Client: Which surface of the target does this antibody Fv cover?

Consultant: The target is Replication factor A protein 3 from Agaricomycetidae, possibly one domain of it. The Fv covers a face of strands and adjoining loops, where hydrophobic side chains lie among polar and basic ones. All structures here are modeled, so every effect on binding is a prediction rather than a measurement.

Client: Here is the target: MVEISSPRVNSARLAAFVGRTVRVPCKVLKFQGSSAIVEACDGGNIEVRLSPSNELTATYVEIIGQVLGDATIKFLGAVSLDSDKELDMKLVNDVVELTFDPRFKKMFPQ

And the starting Fv: VH: QVQLQQSGAELVKPGASVKLSCKASGYTFTKYDIQWVKQRPGQGLEWIGEIFPGSGVTNYNQKFKGKATLTVDTSSSTAYMQLSSLTSEDSAVYYCANDQYNNSYWGQGTTLTVSS VL: DVVMTQTPLSLPVSLGDQASISCRSSQSTDNPVFNVSVHWYLQKPGQSPKLLIYKISNRASGVPDRFSGSGSGTDFTLKISRVEAEDLGVYFCSQTFGLSVTFGGGTKLEIK

Computed backbone of the complex, before any changes:
Amino acid sequence: MVEISSPRVNSARLAAFVGRTVRVPCKVLKFQGSSAIVEACDGGNIEVRLSPSNELTATYVEIIGQVLGDATIKFLGAVSLDSDKELDMKLVNDVVELTFDPRFKKMFPQ
Amino acid sequence: QVQLQQSGAELVKPGASVKLSCKASGYTFTKYDIQWVKQRPGQGLEWIGEIFPGSGVTNYNQKFKGKATLTVDTSSSTAYMQLSSLTSEDSAVYYCANDQYNNSYWGQGTTLTVSS
Amino acid sequence: DVVMTQTPLSLPVSLGDQASISCRSSQSTDNPVFNVSVHWYLQKPGQSPKLLIYKISNRASGVPDRFSGSGSGTDFTLKISRVEAEDLGVYFCSQTFGLSVTFGGGTKLEIK
Repeated sequence: MVEISSPRVNSARLAAFVGRTVRVPCKVLKFQGSSAIVEACDGGNIEVRLSPSNELTATYVEIIGQVLGDATIKFLGAVSLDSDKELDMKLVNDVVELTFDPRFKKMFPQ
Repeated sequence: QVQLQQSGAELVKPGASVKLSCKASGYTFTKYDIQWVKQRPGQGLEWIGEIFPGSGVTNYNQKFKGKATLTVDTSSSTAYMQLSSLTSEDSAVYYCANDQYNNSYWGQGTTLTVSS
Repeated sequence: DVVMTQTPLSLPVSLGDQASISCRSSQSTDNPVFNVSVHWYLQKPGQSPKLLIYKISNRASGVPDRFSGSGSGTDFTLKISRVEAEDLGVYFCSQTFGLSVTFGGGTKLEIK
């Protein structure tokens, strides 16, 4: 069962979540065979391994996936973040980092 | 050519443990998951779980948690499944499989017989 | 837990006939967020299973075009347009959902 409240992370935090399901806001950069390469909201590149049945169609997405390594995720699902305007990924990253701030721990259980 | 070569048949007593192996060749071992599947005579296929060799991340069917333990040795490109506290219900053919983009590669199966 | 129900359990055919095998899932593939996939396998006597169809309708590498898959929601079908002797065996569907895989009970394709 995939958990609805999976933590939202950027690329720098992946290594702490190996084996866990996470949500990663990112921009799709390109596809390489069965993988996609995406840029997380903190600027780091992540390999998103696609199953034979998966494709990413939006430019800005929130990837839901199982962390396989410090720069690799197994794709489980995605939510489009596309809009008429380019997403402000620095602002998105600031929000992600806020959820790990100890002062807000009760608000964002990890 | 992608190949998965499984270890030979095993005859074991109830209560024991056994470790089955699956040696991969013909592809980059750490790029794809190894999955394990059980097939009892006259029954269908049951998914046991999977392991990602690059990091050792595992996912198990809840039914097999505590029964099966999946590991890998990346230096020999070999995946292992240990089955513990064996009973007659564990007698089956066990397959390892490697799913790639548009195909799937299966080992030849290992027959496990648990007999007193 | 996802349940995959295959019908029929046994499908006797003559060579050259069209065959149709059904698989029904307790979990819909119509999920707007998560990837839910259905696949088909053939296990010939004495052999390991082999992938025929992935993601409902895509033929695996080397699979003849007489095999086709279709379906949506909870109902999925594998069709063989003209059965050949090499097609005999047991067919399984499977569904992936989240981190879990479930197989159907199987359909034995056999000569009348």

Numbering is sequential along each chain. HC and LC mark the antibody's heavy and light chains, and the template is the best design so far. What happens with HC F52L plus HC V57T?

Consultant: The predicted effect is strongly negative. In the template's CDR-H2, F52 rests against target R49 and L68, and V57 against target G19. The variant has no reliable modeled placement. Losing an aromatic ring or adding polarity could each be responsible.

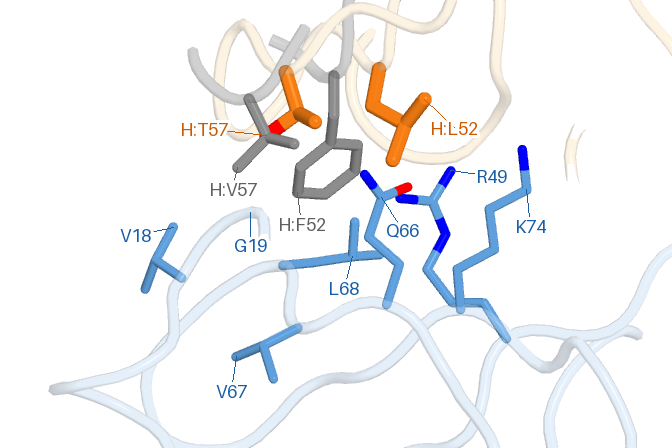
HC F52L and V57T near target G19, R49 and L68, with old side chains gray, new ones orange and target residues blue. The close-ups each come from a single predicted structure, whose polar contacts are dashed; the description keeps to bonds found in a majority of the models.

Client: And LC P32V?

Consultant: It is predicted to be severely damaging. This CDR-L1 proline only grazes target A78, yet with valine the complex cannot be modeled confidently. Proline restricts the backbone, so it may shape the loop for its neighbors.

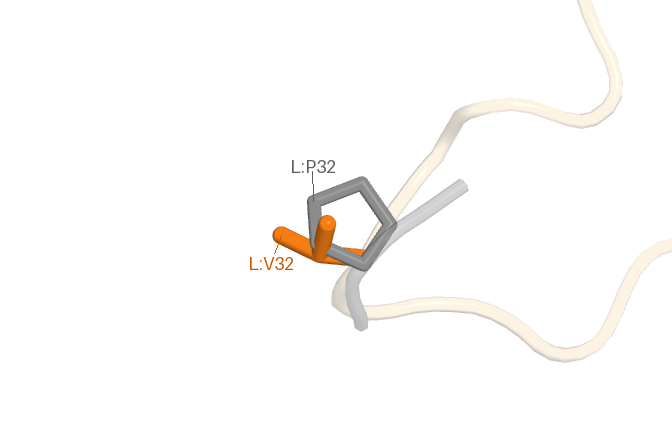
LC P32V, with no target residue close enough to draw.

Client: What about HC Y101Q with LC K55R?

Consultant: Together they have a negative predicted effect. Y101, in CDR-H3, lies against target S34 and P52; glutamine hydrogen-bonds to S34 but loses P52. In CDR-L2, arginine touches target P52 and S53 but lacks lysine's hydrogen bond to the S53 backbone. Either loss could matter.

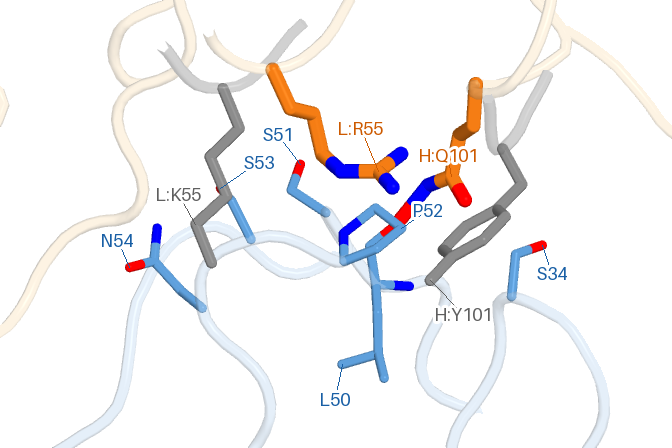
HC Y101Q and LC K55R beside target S34, P52 and S53.

Client: How does LC L99Y fare?

Consultant: It is predicted to be damaging. Tyrosine keeps this CDR-L3 leucine's contacts with target Q66 and L76 and adds a hydrogen bond to target T21. Meanwhile LC F34 leaves target V2 and gains L76. The ring may be too bulky, though the contacts give no clear cause.

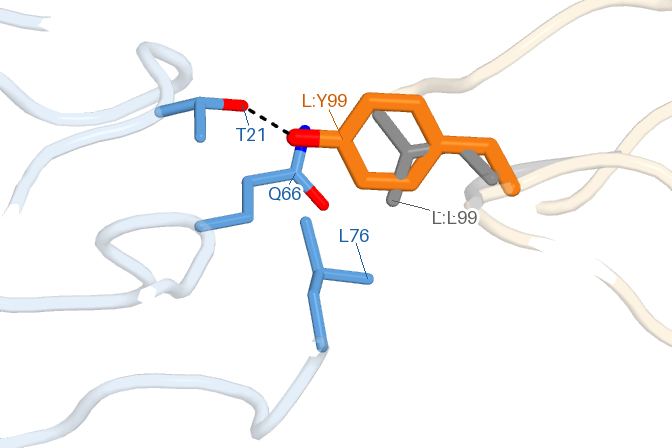
LC L99Y with target T21, Q66 and L76.

Client: And HC S55R with HC N59K?

Consultant: That pair is predicted to be highly damaging. In CDR-H2, S55 hydrogen-bonds to the backbone of target L68, and N59 to target Q66. The variant yields no trustworthy arrangement. Two long, positive side chains may fit poorly where short ones make close bonds.

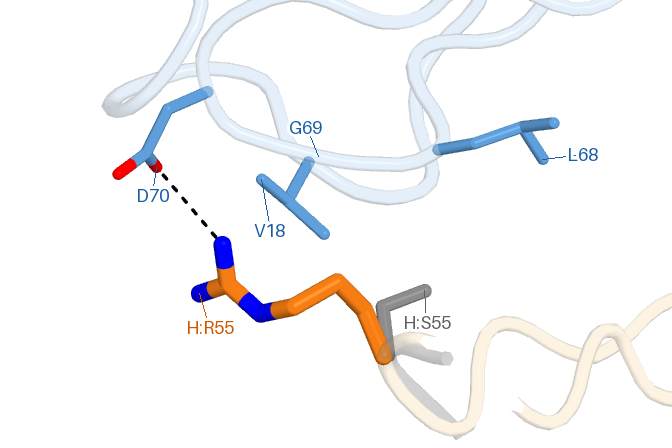
HC S55R near target V18, L68, G69 and D70.

Client: What of HC Y101S with LC F34L?

Consultant: The predicted effect is negative. Serine scarcely reaches target S34 and P52. In CDR-L1, leucine keeps phenylalanine's contact with target V2 but trades I64 for L76. LC L99 gains target K74, while LC N35 loses its hydrogen bond to target S53.

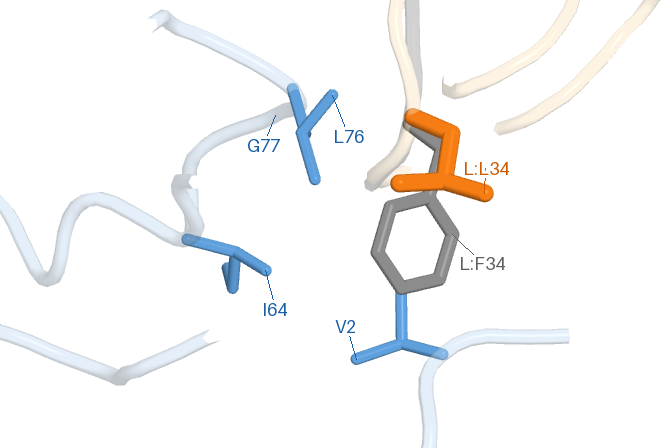
LC F34L among target V2, I64 and L76.

Client: And HC Y101S alone?

Consultant: By itself it is predicted to be damaging too. Serine only brushes target G33, S34 and P52, and LC K55 loses its backbone hydrogen bond, although LC F34 gains target L76. The tyrosine ring probably supplies useful coverage of that proline. The separate effect of LC F34L remains uncertain.

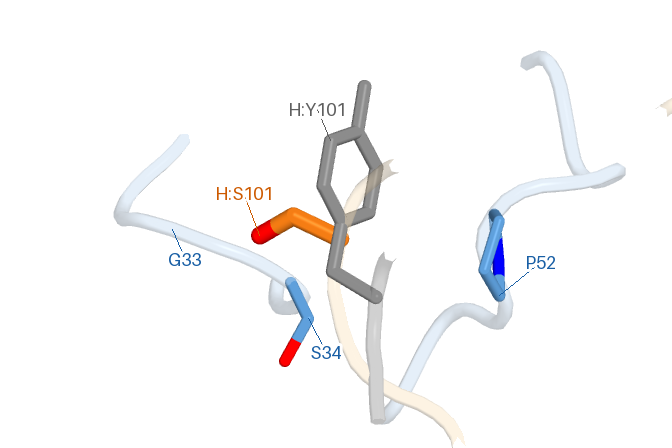
HC Y101S facing target G33, S34 and P52.

Client: What does HC F52Y do?

Consultant: Its predicted effect is positive, and this variant becomes the template. Tyrosine keeps the ring against target R49 and L68. LC F34 gains target L76, but LC N35 and K55 lose hydrogen bonds to target S53, and LC Y54 leaves target P52. The hydroxyl may suit a partly polar setting, but these contacts do not explain the gain.

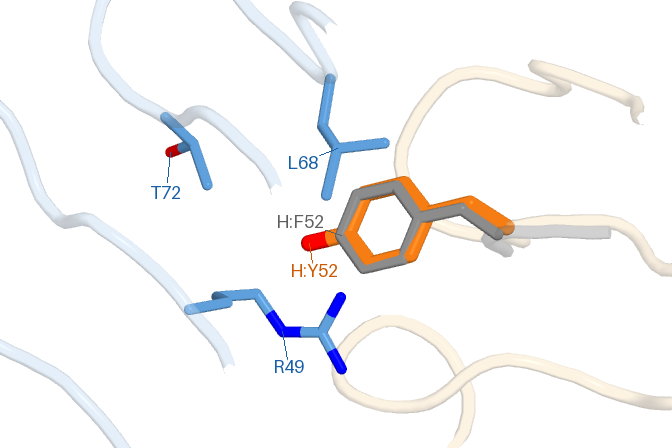
HC F52Y beside target R49, L68 and T72.

Client: How about LC P32R?

Consultant: The predicted effect is negative. Arginine, like proline, hardly meets target A78. Two very different replacements both falling behind suggests that proline matters for loop shape.

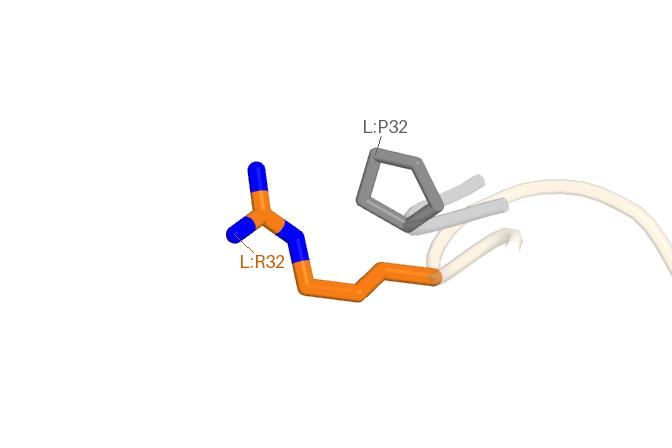
LC P32R, with no target residue within drawing range.

Client: And LC L99I?

Consultant: Isoleucine is predicted to be damaging. It retains target L76 but loses Q66. Given the tyrosine result, this spot seems to prefer leucine's particular shape to either earlier branching or a large ring.

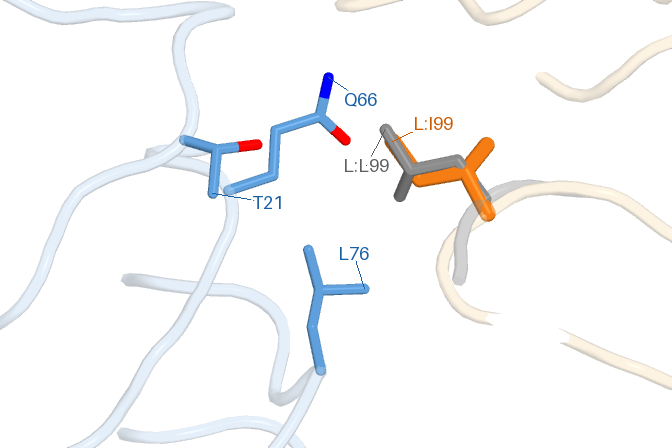
LC L99I near target T21, Q66 and L76.

Client: What about HC S55T with LC V33E?

Consultant: The pair is predicted to be advantageous, and both mutations enter the template. Threonine preserves the hydrogen bond to the target L68 backbone and adds packing against that residue. In CDR-L1, glutamate keeps valine's backbone bond to target A78 and contact with V79, adding contact with I64 and a salt bridge to R23. Both plausibly help, but their shares cannot be separated.

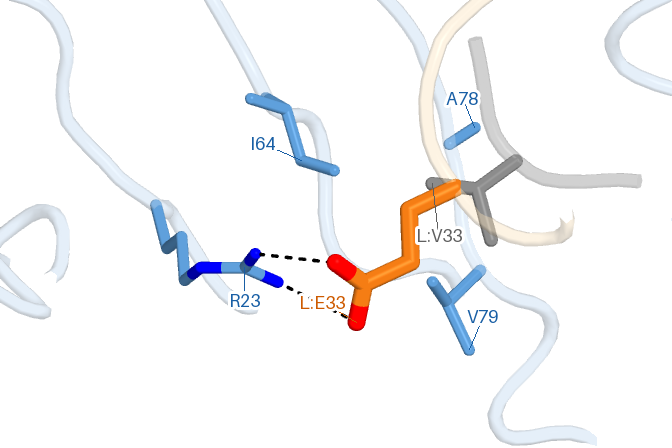
LC V33E with target R23, I64, A78 and V79.

Client: And HC D33F with LC S100E?

Consultant: Here the predicted effect is positive, so the template takes both. In CDR-H1, aspartate's salt bridge to target K74 gives way to a ring lying against target L68 and K74. Lysine's long hydrocarbon stem can support such packing. LC position 100, in CDR-L3, makes no lasting target contact with either side chain. The ring is the more visible explanation, but neither mutation is assessed alone.

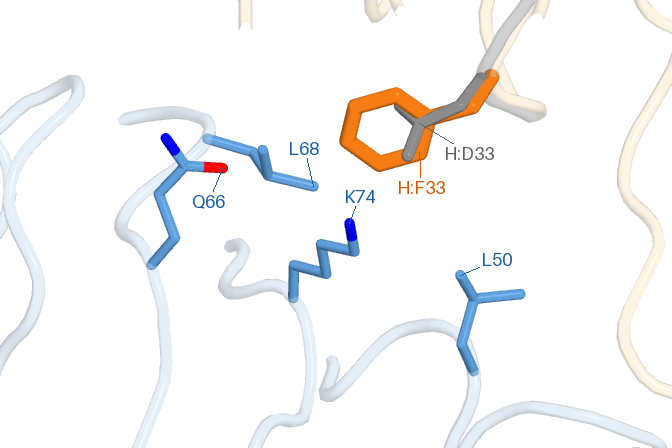
HC D33F among target L50, Q66, L68 and K74.

Client: How do HC K31N and LC N35F fare together?

Consultant: They are predicted to be tolerated, with about no change, and the template stays. In CDR-H1, asparagine keeps the backbone hydrogen bond to target R49 but loses lysine's salt bridge to target E47. In CDR-L1, phenylalanine keeps the contact with target F75 and the backbone bond to L76, adding P52 and E55. A loss and a gain may cancel, or both may be minor.

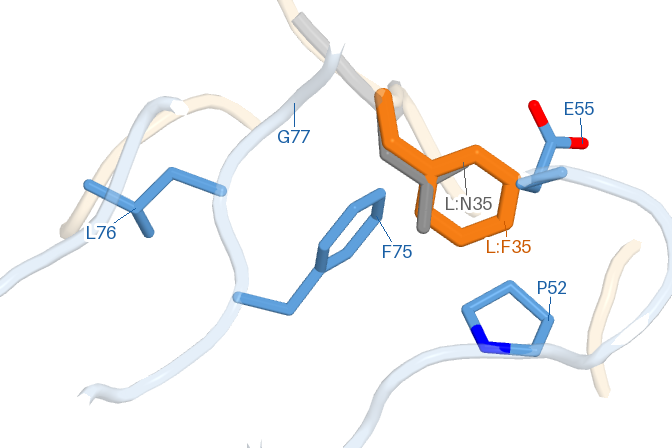
LC N35F near target P52, E55, F75 and L76.

Client: What about HC Y52Q?

Consultant: The predicted effect is sharply negative. Glutamine still touches target L68, but HC T55 loses its hydrogen bond to that residue's backbone. An aromatic ring may hold this part of CDR-H2 in position, which would also fit the variant containing F52L.

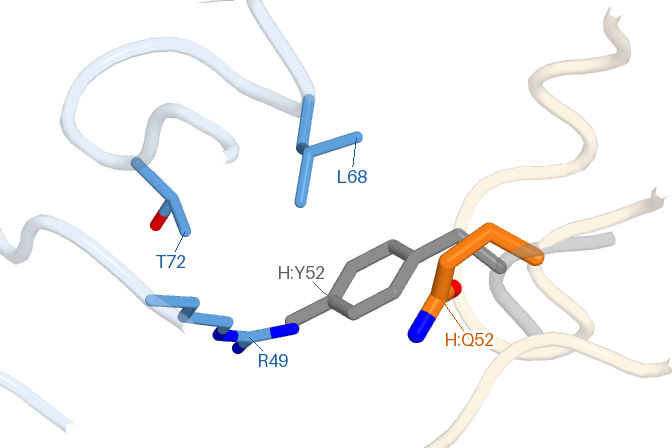
HC Y52Q with target R49, L68 and T72.

Client: And HC N59Q?

Consultant: It is predicted to be damaging. The hydrogen bond to target Q66 fades to a glancing contact, HC Y101 loses target S34, and HC K31 comes near the like-charged target R49. One extra methylene probably misplaces the amide.

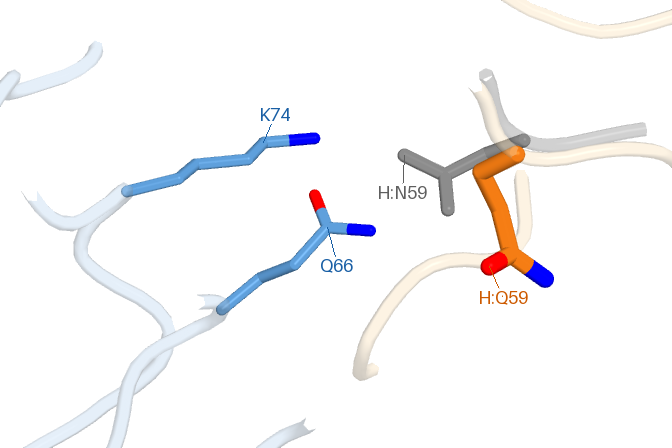
HC N59Q beside target Q66 and K74.

Client: Which design comes out best overall?

Consultant: The one carrying HC D33F, F52Y and S55T with LC V33E and S100E. It is predicted to be far better than the start, with a confidently modeled interface.

Its sequence is: VH: QVQLQQSGAELVKPGASVKLSCKASGYTFTKYFIQWVKQRPGQGLEWIGEIYPGTGVTNYNQKFKGKATLTVDTSSSTAYMQLSSLTSEDSAVYYCANDQYNNSYWGQGTTLTVSS VL: DVVMTQTPLSLPVSLGDQASISCRSSQSTDNPEFNVSVHWYLQKPGQSPKLLIYKISNRASGVPDRFSGSGSGTDFTLKISRVEAEDLGVYFCSQTFGLEVTFGGGTKLEIK

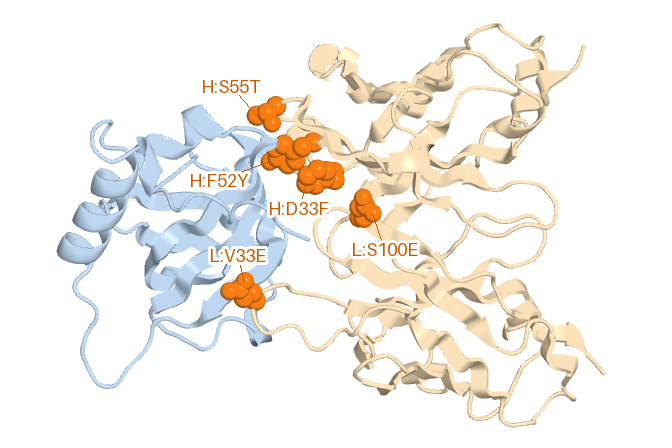
The final complex, with the target pale blue, the binder pale orange and side chains that differ from the start as orange spheres.

Client: So what does this target want from a binder?

Consultant: The predictions favor an aromatic at HC 52, preferably tyrosine, against target L68, and tyrosine at HC 101 over target S34 and P52. They favor asparagine at HC 59 for target Q66, leucine at LC 99 against target Q66 and L76, and proline at LC 32.

Support from paired mutations extends to a ring at HC 33 against target L68 and K74, threonine at HC 55 on L68, and glutamate at LC 33 for target R23. The final model also pairs HC E50 with target K74, HC K31 with target E47 and LC K55 with target E55, while LC 33 and 35 bond backbone to backbone with target A78 and L76.

The predictions argue against removing the rings at HC 52 and 101, replacing the CDR-L1 proline, reshaping LC 99, lengthening HC 59, or placing long positive side chains at HC 55 and 59 together.